Nanobody design against an Enterococcus SAM-dependent DNA methyltransferase

Target, a SAM-dependent DNA methyltransferase from Enterococcus (possibly a single domain): MLTSKIVNDLLGVDDSYKAPESLLEKMLDNEERIKLFDEFLKIEQELDRDWFVDHFQEEHSERKRFNQDFTPLPMAELLNKLAGNSRTYFESAAGSGGLLISAWDQNRAEACEHKFDSRAYWYQVEELSDRAVPFLIFNMAIRGMNGVILHGDSLERTFKEVYFIRNDSTEFLKYSEVFVMPKTEIIMAEFGIKKFI

Starting nanobody (both chains are numbered sequentially): EVQLVESGGGQVETGGSLRLSCQASGSTSGIIIMAWFRQRPGKEREFVATIMVFIDLTTYGSSVKGRFTISRDNAKSTVYLQMNSLKPEDTAVYYCYALGFSGESWGQGTQVTVSS

Predicted starting complex, target first:
Amino acid sequence: MLTSKIVNDLLGVDDSYKAPESLLEKMLDNEERIKLFDEFLKIEQELDRDWFVDHFQEEHSERKRFNQDFTPLPMAELLNKLAGNSRTYFESAAGSGGLLISAWDQNRAEACEHKFDSRAYWYQVEELSDRAVPFLIFNMAIRGMNGVILHGDSLERTFKEVYFIRNDSTEFLKYSEVFVMPKTEIIMAEFGIKKFI
Amino acid sequence: EVQLVESGGGQVETGGSLRLSCQASGSTSGIIIMAWFRQRPGKEREFVATIMVFIDLTTYGSSVKGRFTISRDNAKSTVYLQMNSLKPEDTAVYYCYALGFSGESWGQGTQVTVSS
Repeated sequence: MLTSKIVNDLLGVDDSYKAPESLLEKMLDNEERIKLFDEFLKIEQELDRDWFVDHFQEEHSERKRFNQDFTPLPMAELLNKLAGNSRTYFESAAGSGGLLISAWDQNRAEACEHKFDSRAYWYQVEELSDRAVPFLIFNMAIRGMNGVILHGDSLERTFKEVYFIRNDSTEFLKYSEVFVMPKTEIIMAEFGIKKFI
Repeated sequence: EVQLVESGGGQVETGGSLRLSCQASGSTSGIIIMAWFRQRPGKEREFVATIMVFIDLTTYGSSVKGRFTISRDNAKSTVYLQMNSLKPEDTAVYYCYALGFSGESWGQGTQVTVSS
């Protein structure tokens, strides 16, 4: 059972306000990321939900009040569903990834857990909040997802960073690697980025 | 480090087809994106097509969409650009590009000339 106090203890912070920065530093360090995932999994093993909901309720009540659920590009998601394809996922306001996790869990259930191959699924998400992105990275990587996080403004298409979440293994329950992508014209074209900030 | 070698360029008539190849060597396991760019005479380099190597997700420039197809052969570490319905405007030097965890790599380019 993960509480905000336990989360802060694991992140080595004495104040929930400091948690996102500490978490980001750990997520971008390969050894610290794996160590942190191992420590969390000693306490909580249920991967079907976001563990940080209570933490965000204490830190970001105003955002929850405004219902910061994902706002996907409706046409893209409709086209994916009409093609009978749940192998790609897009969300333009992912928060810490609550809906993303639900989609991932559904894909695992449909594929039968023994046949689930992380390399068959792509999760592309966008999030404005500096405070949410570190948890989004955590939630994708601990579950072995493949995808990308665009940190910035989905409406203006202006972004601070692009994080690549990679799992090229067929091993059951392998963590993803996390990379910061170079800010190049090709990345801008690939993800529809108008400007890096 | 990744090295890229293009081949398959040449001269072709309007309406014809060509297939470009780009073979990657070196540290290829870290490649995320491979792409084709082109530089037409007197113009700046422009984007043609990309493929996200891991999942074969493709993106095309508007001037080539529907006529060009990018594809990949993982076993050969090779990316292809199938160019159909070629126009004189497609005359350019075509460059292979790779983006990976170790950075960017560019090929030397291959000339494509589309005659009227």

All structures here are models, and their effects on binding are computed rather than measured.

The first variant, I32L in CDR1, leaves predicted affinity about unchanged. The binder's Ile32 lies against the target's Phe164 and Met181, and leucine keeps both while also reaching Arg166. Either hydrophobic isomer seems to fit, and the starting design remains the running best.

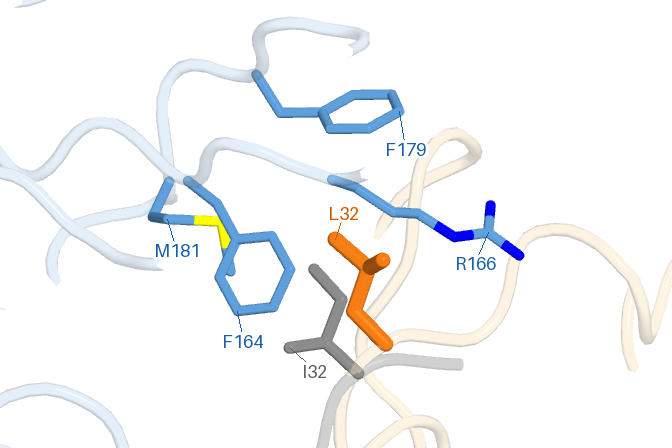
I32L near Phe164, Arg166 and Met181, with the old side chain gray, the new one orange and target residues blue. Only one of the repeated predictions is pictured each time, with dashes for its possible hydrogen bonds; a bond that most other predictions lack is treated as absent in the text.

With I32N, I33V and A35R together in CDR1, predicted affinity decreases sharply. The model cannot place this variant reliably. In the running best, Ile33 rests on the target's Glu190 and Ala35 only grazes its Ile186. A polar group against Phe164 or a long, charged one beside Ile186 could be responsible.

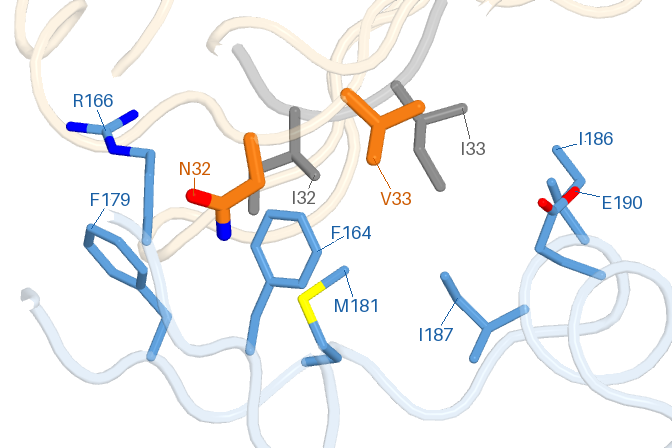
I32N and I33V near the target's Phe164, Met181 and Glu190.

The CDR2 pair M52L and I55F is computed to be favorable and becomes the running best. Leu52 retains methionine's contact with the target's Trp122 but gives up Glu190 and Phe191. Phe55 extends from Trp122 to Thr88, Ala120 and Tyr121, and the binder's Thr59 gains a hydrogen bond to Lys81. Neither replacement can be credited separately.

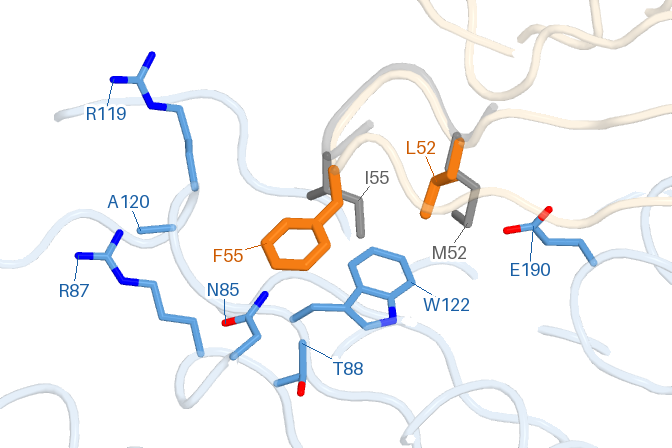
I55F and M52L near the target's Thr88, Trp122 and Glu190.

Combining A35L, F54G, F55L and L99A is computed to be strongly unfavorable. No dependable complex emerges. The replacements remove Phe54's ring from the target's Arg119, Asn146, Asn167 and Asp168, shrink Phe55, and cut back CDR3's Leu99 at Pro182, Ile186 and Ile187. Lost packing may explain it, as may crowding of Ile186 by the binder's Leu35.

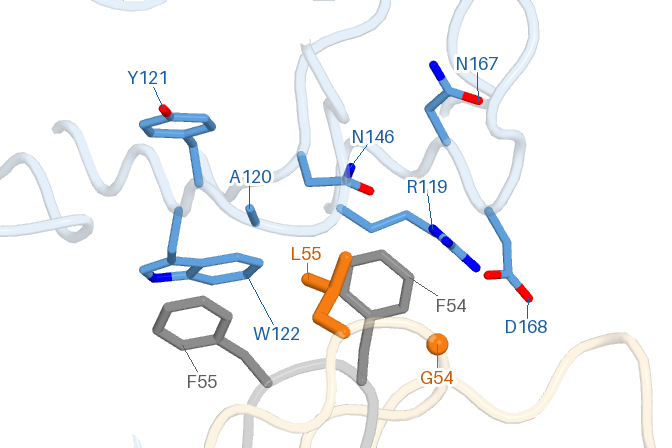
F55L and F54G near the target's Trp122, Asn146 and Asp168.

G30D, F54R and F101Y increase predicted affinity, and all are carried forward. Arg54 stays against the target's Arg119 and forms a salt bridge with Asp168, where phenylalanine could only pack. In CDR3, Tyr101 adds Phe164 and Arg166 to the existing Phe179 contact. CDR1's Asp30, like the glycine before it, makes no persistent contact, so positions 54 and 101 are the likelier contributors.

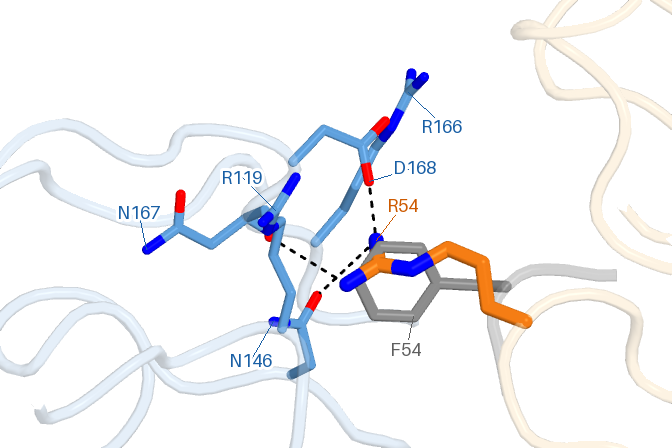
F54R near the target's Arg119, Asn146 and Asp168.

Predicted affinity decreases when L52M, R54F and Y101F restore those starting residues. Met52 and Phe54 touch more of the target, but the Asp168 salt bridge disappears and Phe101 keeps only Phe179. Broader contact is not necessarily better, and the result supports Leu52, Arg54 and Tyr101 as a group.

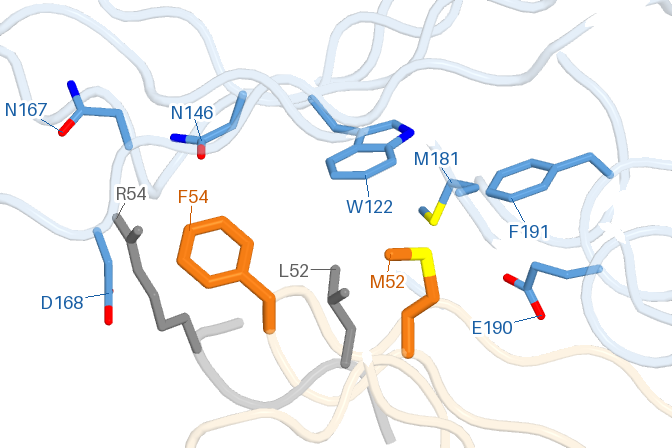
R54F and L52M near the target's Trp122, Asp168 and Glu190.

A variant carrying L52H, R54H, L57T and Y97D is computed to be roughly neutral and is not kept. His52 only brushes Trp122, His54 loses the salt bridge, and Thr57 in CDR2 leaves the target's Lys81 and Leu82. Asp97 in CDR3 still meets Ile186, as tyrosine did. A new salt bridge from the binder's framework Arg45 to the target's Glu185 may offset the losses.

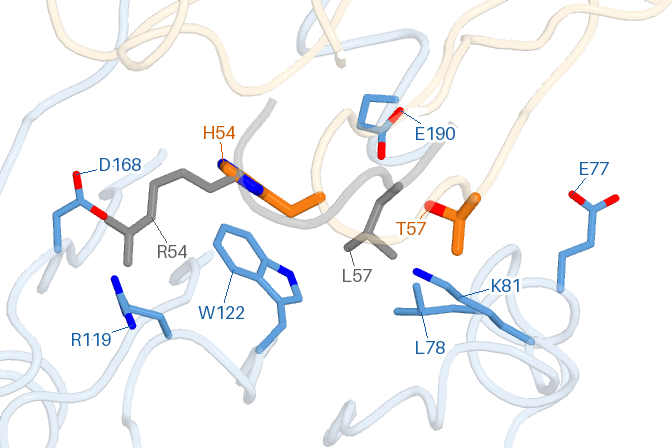
R54H and L57T near the target's Lys81, Arg119 and Asp168.

D56G in CDR2 has no appreciable effect on predicted affinity. Neither aspartate nor glycine engages the target consistently, which probably explains the indifference. Asp56 stays.

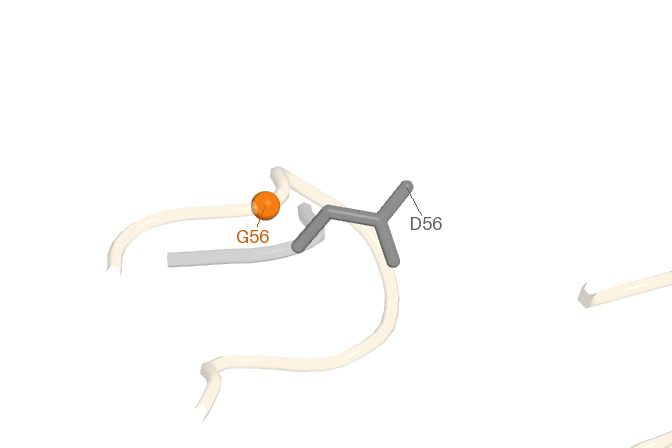
D56G, with no target residue close enough to show.

For I32F, F55L, T59L and Y101T, predicted affinity decreases steeply. The variant's placement is too uncertain to read contacts from. Leucine cannot make Thr59's hydrogen bonds to the target's Lys81 and Ala189 backbone, and threonine lacks the ring that Tyr101 lays on Phe164 and Phe179. Either loss could matter, as could the changed shapes at positions 32 and 55.

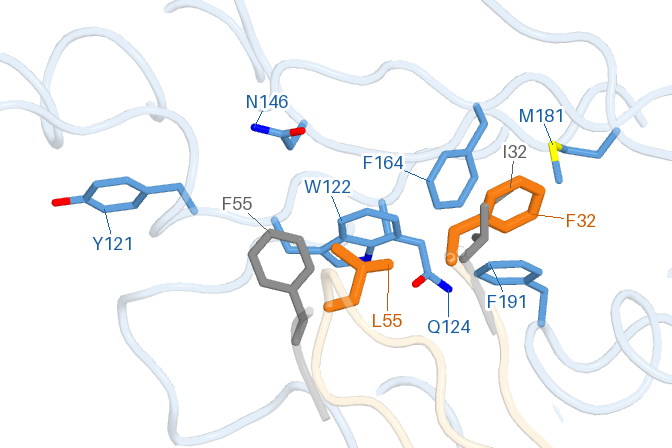
F55L and I32F, laid onto the earlier design's pose, near the target's Trp122, Phe164 and Met181.

A35Q with R54Y is computed to be highly unfavorable. The model finds no convincing arrangement. Tyrosine gives up the charge paired with Asp168, though histidine was tolerated there in another combination. Suspicion therefore leans toward Gln35, which puts a larger, polar side chain where alanine sits against the target's Ile186.

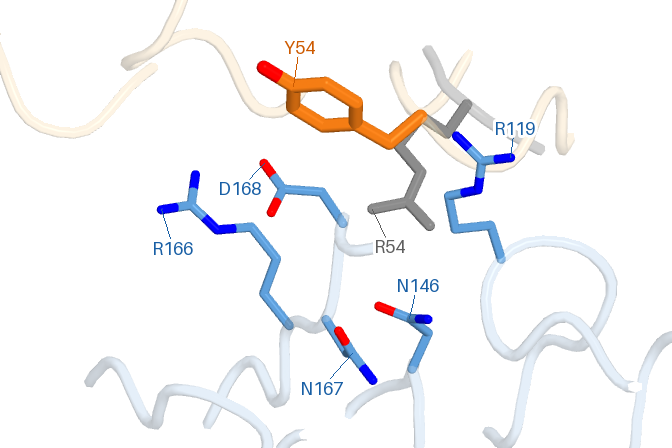
R54Y near the target's Arg119, Asn146 and Asp168.

R54E, F55R, L57D and L99E bring a large decrease in predicted affinity. The resulting complex is unreliable, so any explanation rests on the running best. There, Glu54 would face the like-charged Asp168, while the other replacements would put charges against the target's Trp122, Leu82 and Ile187.

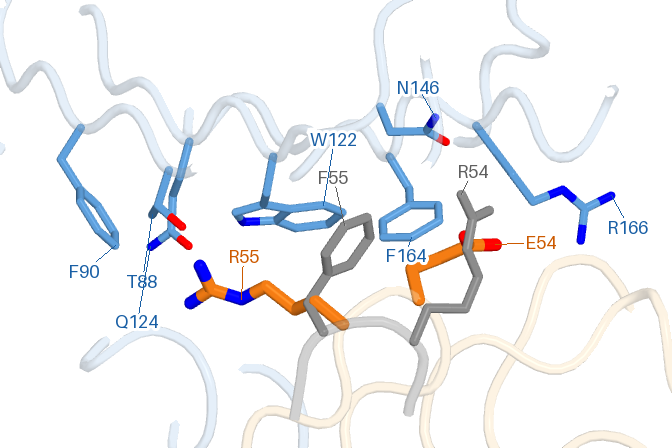
R54E and F55R near the target's Trp122 and Asn146.

On its own, T59P in CDR2 is computed to be very unfavorable. It yields no trustworthy binding geometry. Proline removes the hydroxyl available to the target's Lys81 and Ala189 and also constrains the binder's backbone, so the cost may include distortion of CDR2.

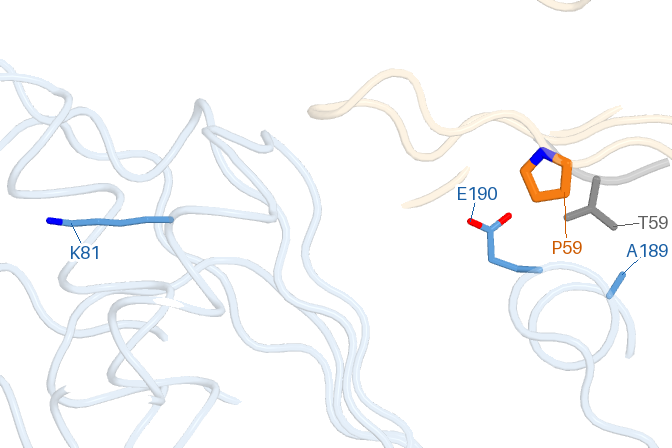
T59P near the target's Lys81, Ala189 and Glu190.

The single replacement L52A decreases predicted affinity greatly. Alanine no longer reaches Trp122 and scarcely meets Glu190. The binder's Thr50 also loses its packing on Glu190, and Arg54 leaves Arg119. Since histidine was tolerated with little direct contact, position 52 may need bulk to support its neighbors as much as to touch the target.

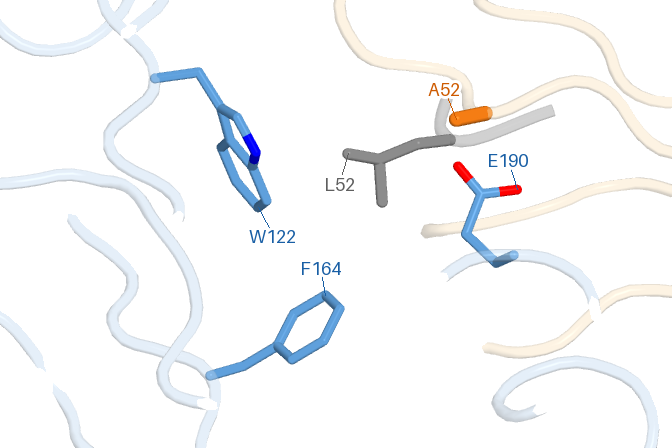
L52A near the target's Trp122, Phe164 and Glu190.

F55I increases predicted affinity and gives a new running best. The restored isoleucine keeps Trp122 and trades Ala120 and Tyr121 for Thr88. Arg54 shifts from Arg119 to Trp122 and Asn146, and Leu52 reaches Glu190. The smaller side chain may let CDR2 settle more closely, which suggests the earlier gain from M52L and I55F owed more to the leucine.

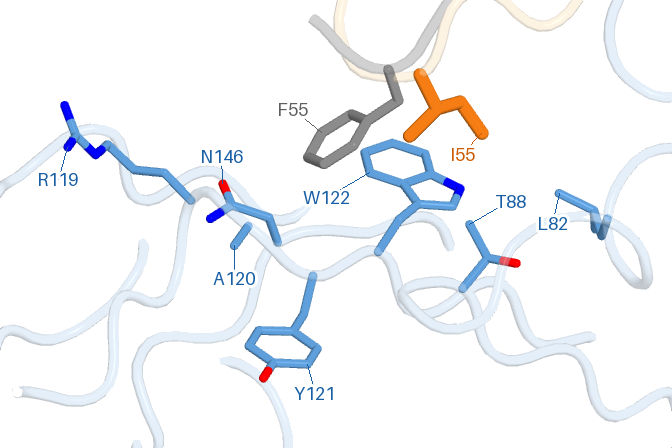
F55I near the target's Thr88, Trp122 and Asn146.

Together, L57A, T59R, Y97S and L99Q are computed to be favorable, and the running best takes them all. Ala57 touches Leu82 instead of Lys81, and Arg59 trades threonine's Lys81 hydrogen bond for one to the Glu190 backbone. Ser97 still meets Ile186, while Gln99 lies along Ile186 and Ile187 and hydrogen-bonds to Thr184, something leucine's side chain cannot do. The Arg45 salt bridge to Glu185 reappears, and CDR1's Ser29 and Asp30 lose their ties to Arg166. A closer fit to the target helix bearing Ile186 and Glu190 is plausible, but no replacement is isolated.

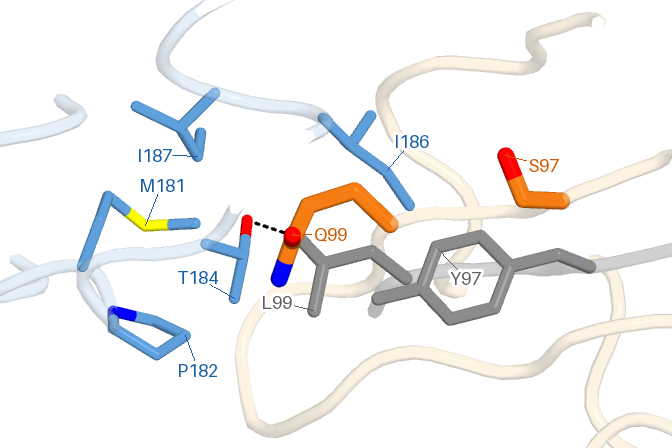
L99Q and Y97S near the target's Thr184, Ile186 and Ile187.

With R54Y alone, predicted affinity holds about level, so Arg54 stays. Tyrosine loses the Asp168 salt bridge but preserves the Trp122 packing and Asn146 hydrogen bond, and adds a hydrogen bond to the Arg119 backbone. The charge thus appears dispensable. This points further to Gln35 in the earlier A35Q and R54Y variant, although the surrounding sequence has since changed.

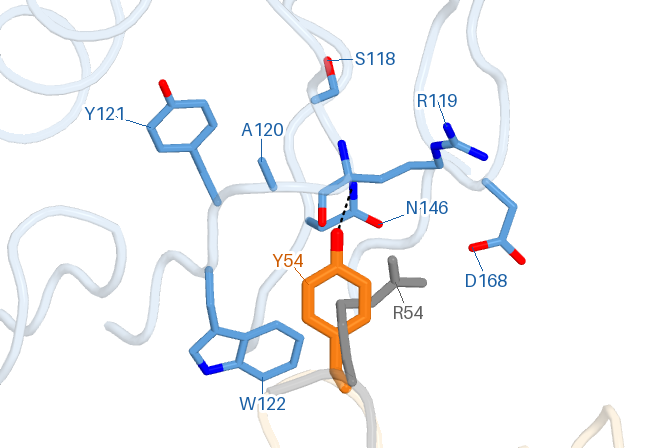
R54Y near the target's Arg119, Trp122, Asn146 and Asp168.

The best design overall carries G30D, M52L, F54R, L57A, T59R, Y97S, L99Q and F101Y. Its interface is modelled with confidence, and its predicted affinity is far higher than the starting design's.

Final sequence: EVQLVESGGGQVETGGSLRLSCQASGSTSDIIIMAWFRQRPGKEREFVATILVRIDATRYGSSVKGRFTISRDNAKSTVYLQMNSLKPEDTAVYYCSAQGYSGESWGQGTQVTVSS

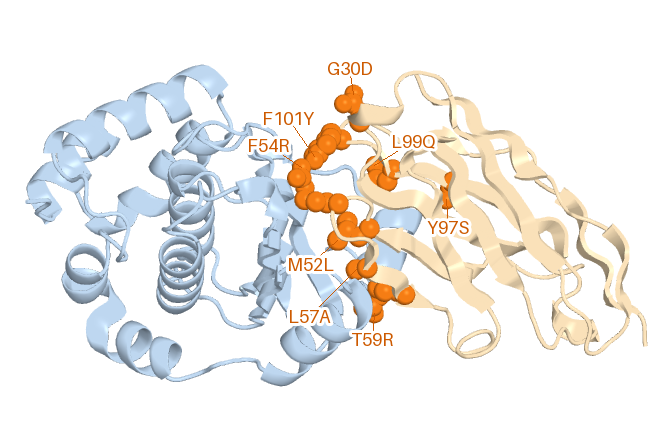
The final complex, with the target pale blue, the binder pale orange and side chains that differ from the start as orange spheres.

Around the target's Trp122, the predictions favor a binder with a medium-sized side chain such as leucine at position 52 and isoleucine rather than phenylalanine at 55. At 54, arginine and tyrosine do comparably well, each combining packing with a hydrogen bond to Asn146. The patch around Phe164, Phe179 and Met181 suits isoleucine or leucine at binder position 32 and tyrosine at 101.

Along the target's stretch from Thr184 to Glu190, the favored design packs with Ile33, Phe37 and Phe47, hydrogen-bonds through Thr50, Arg59 and Gln99, and pairs Arg45 with Glu185. Binder positions 57 and 97 accept varied side chains, and 56 tolerates glycine. The clearest things to avoid are alanine at 52 and proline at 59. The predictions also lean against larger residues at 35, leucine at 55 and charges placed against hydrophobic target residues, though these were tested only in combinations.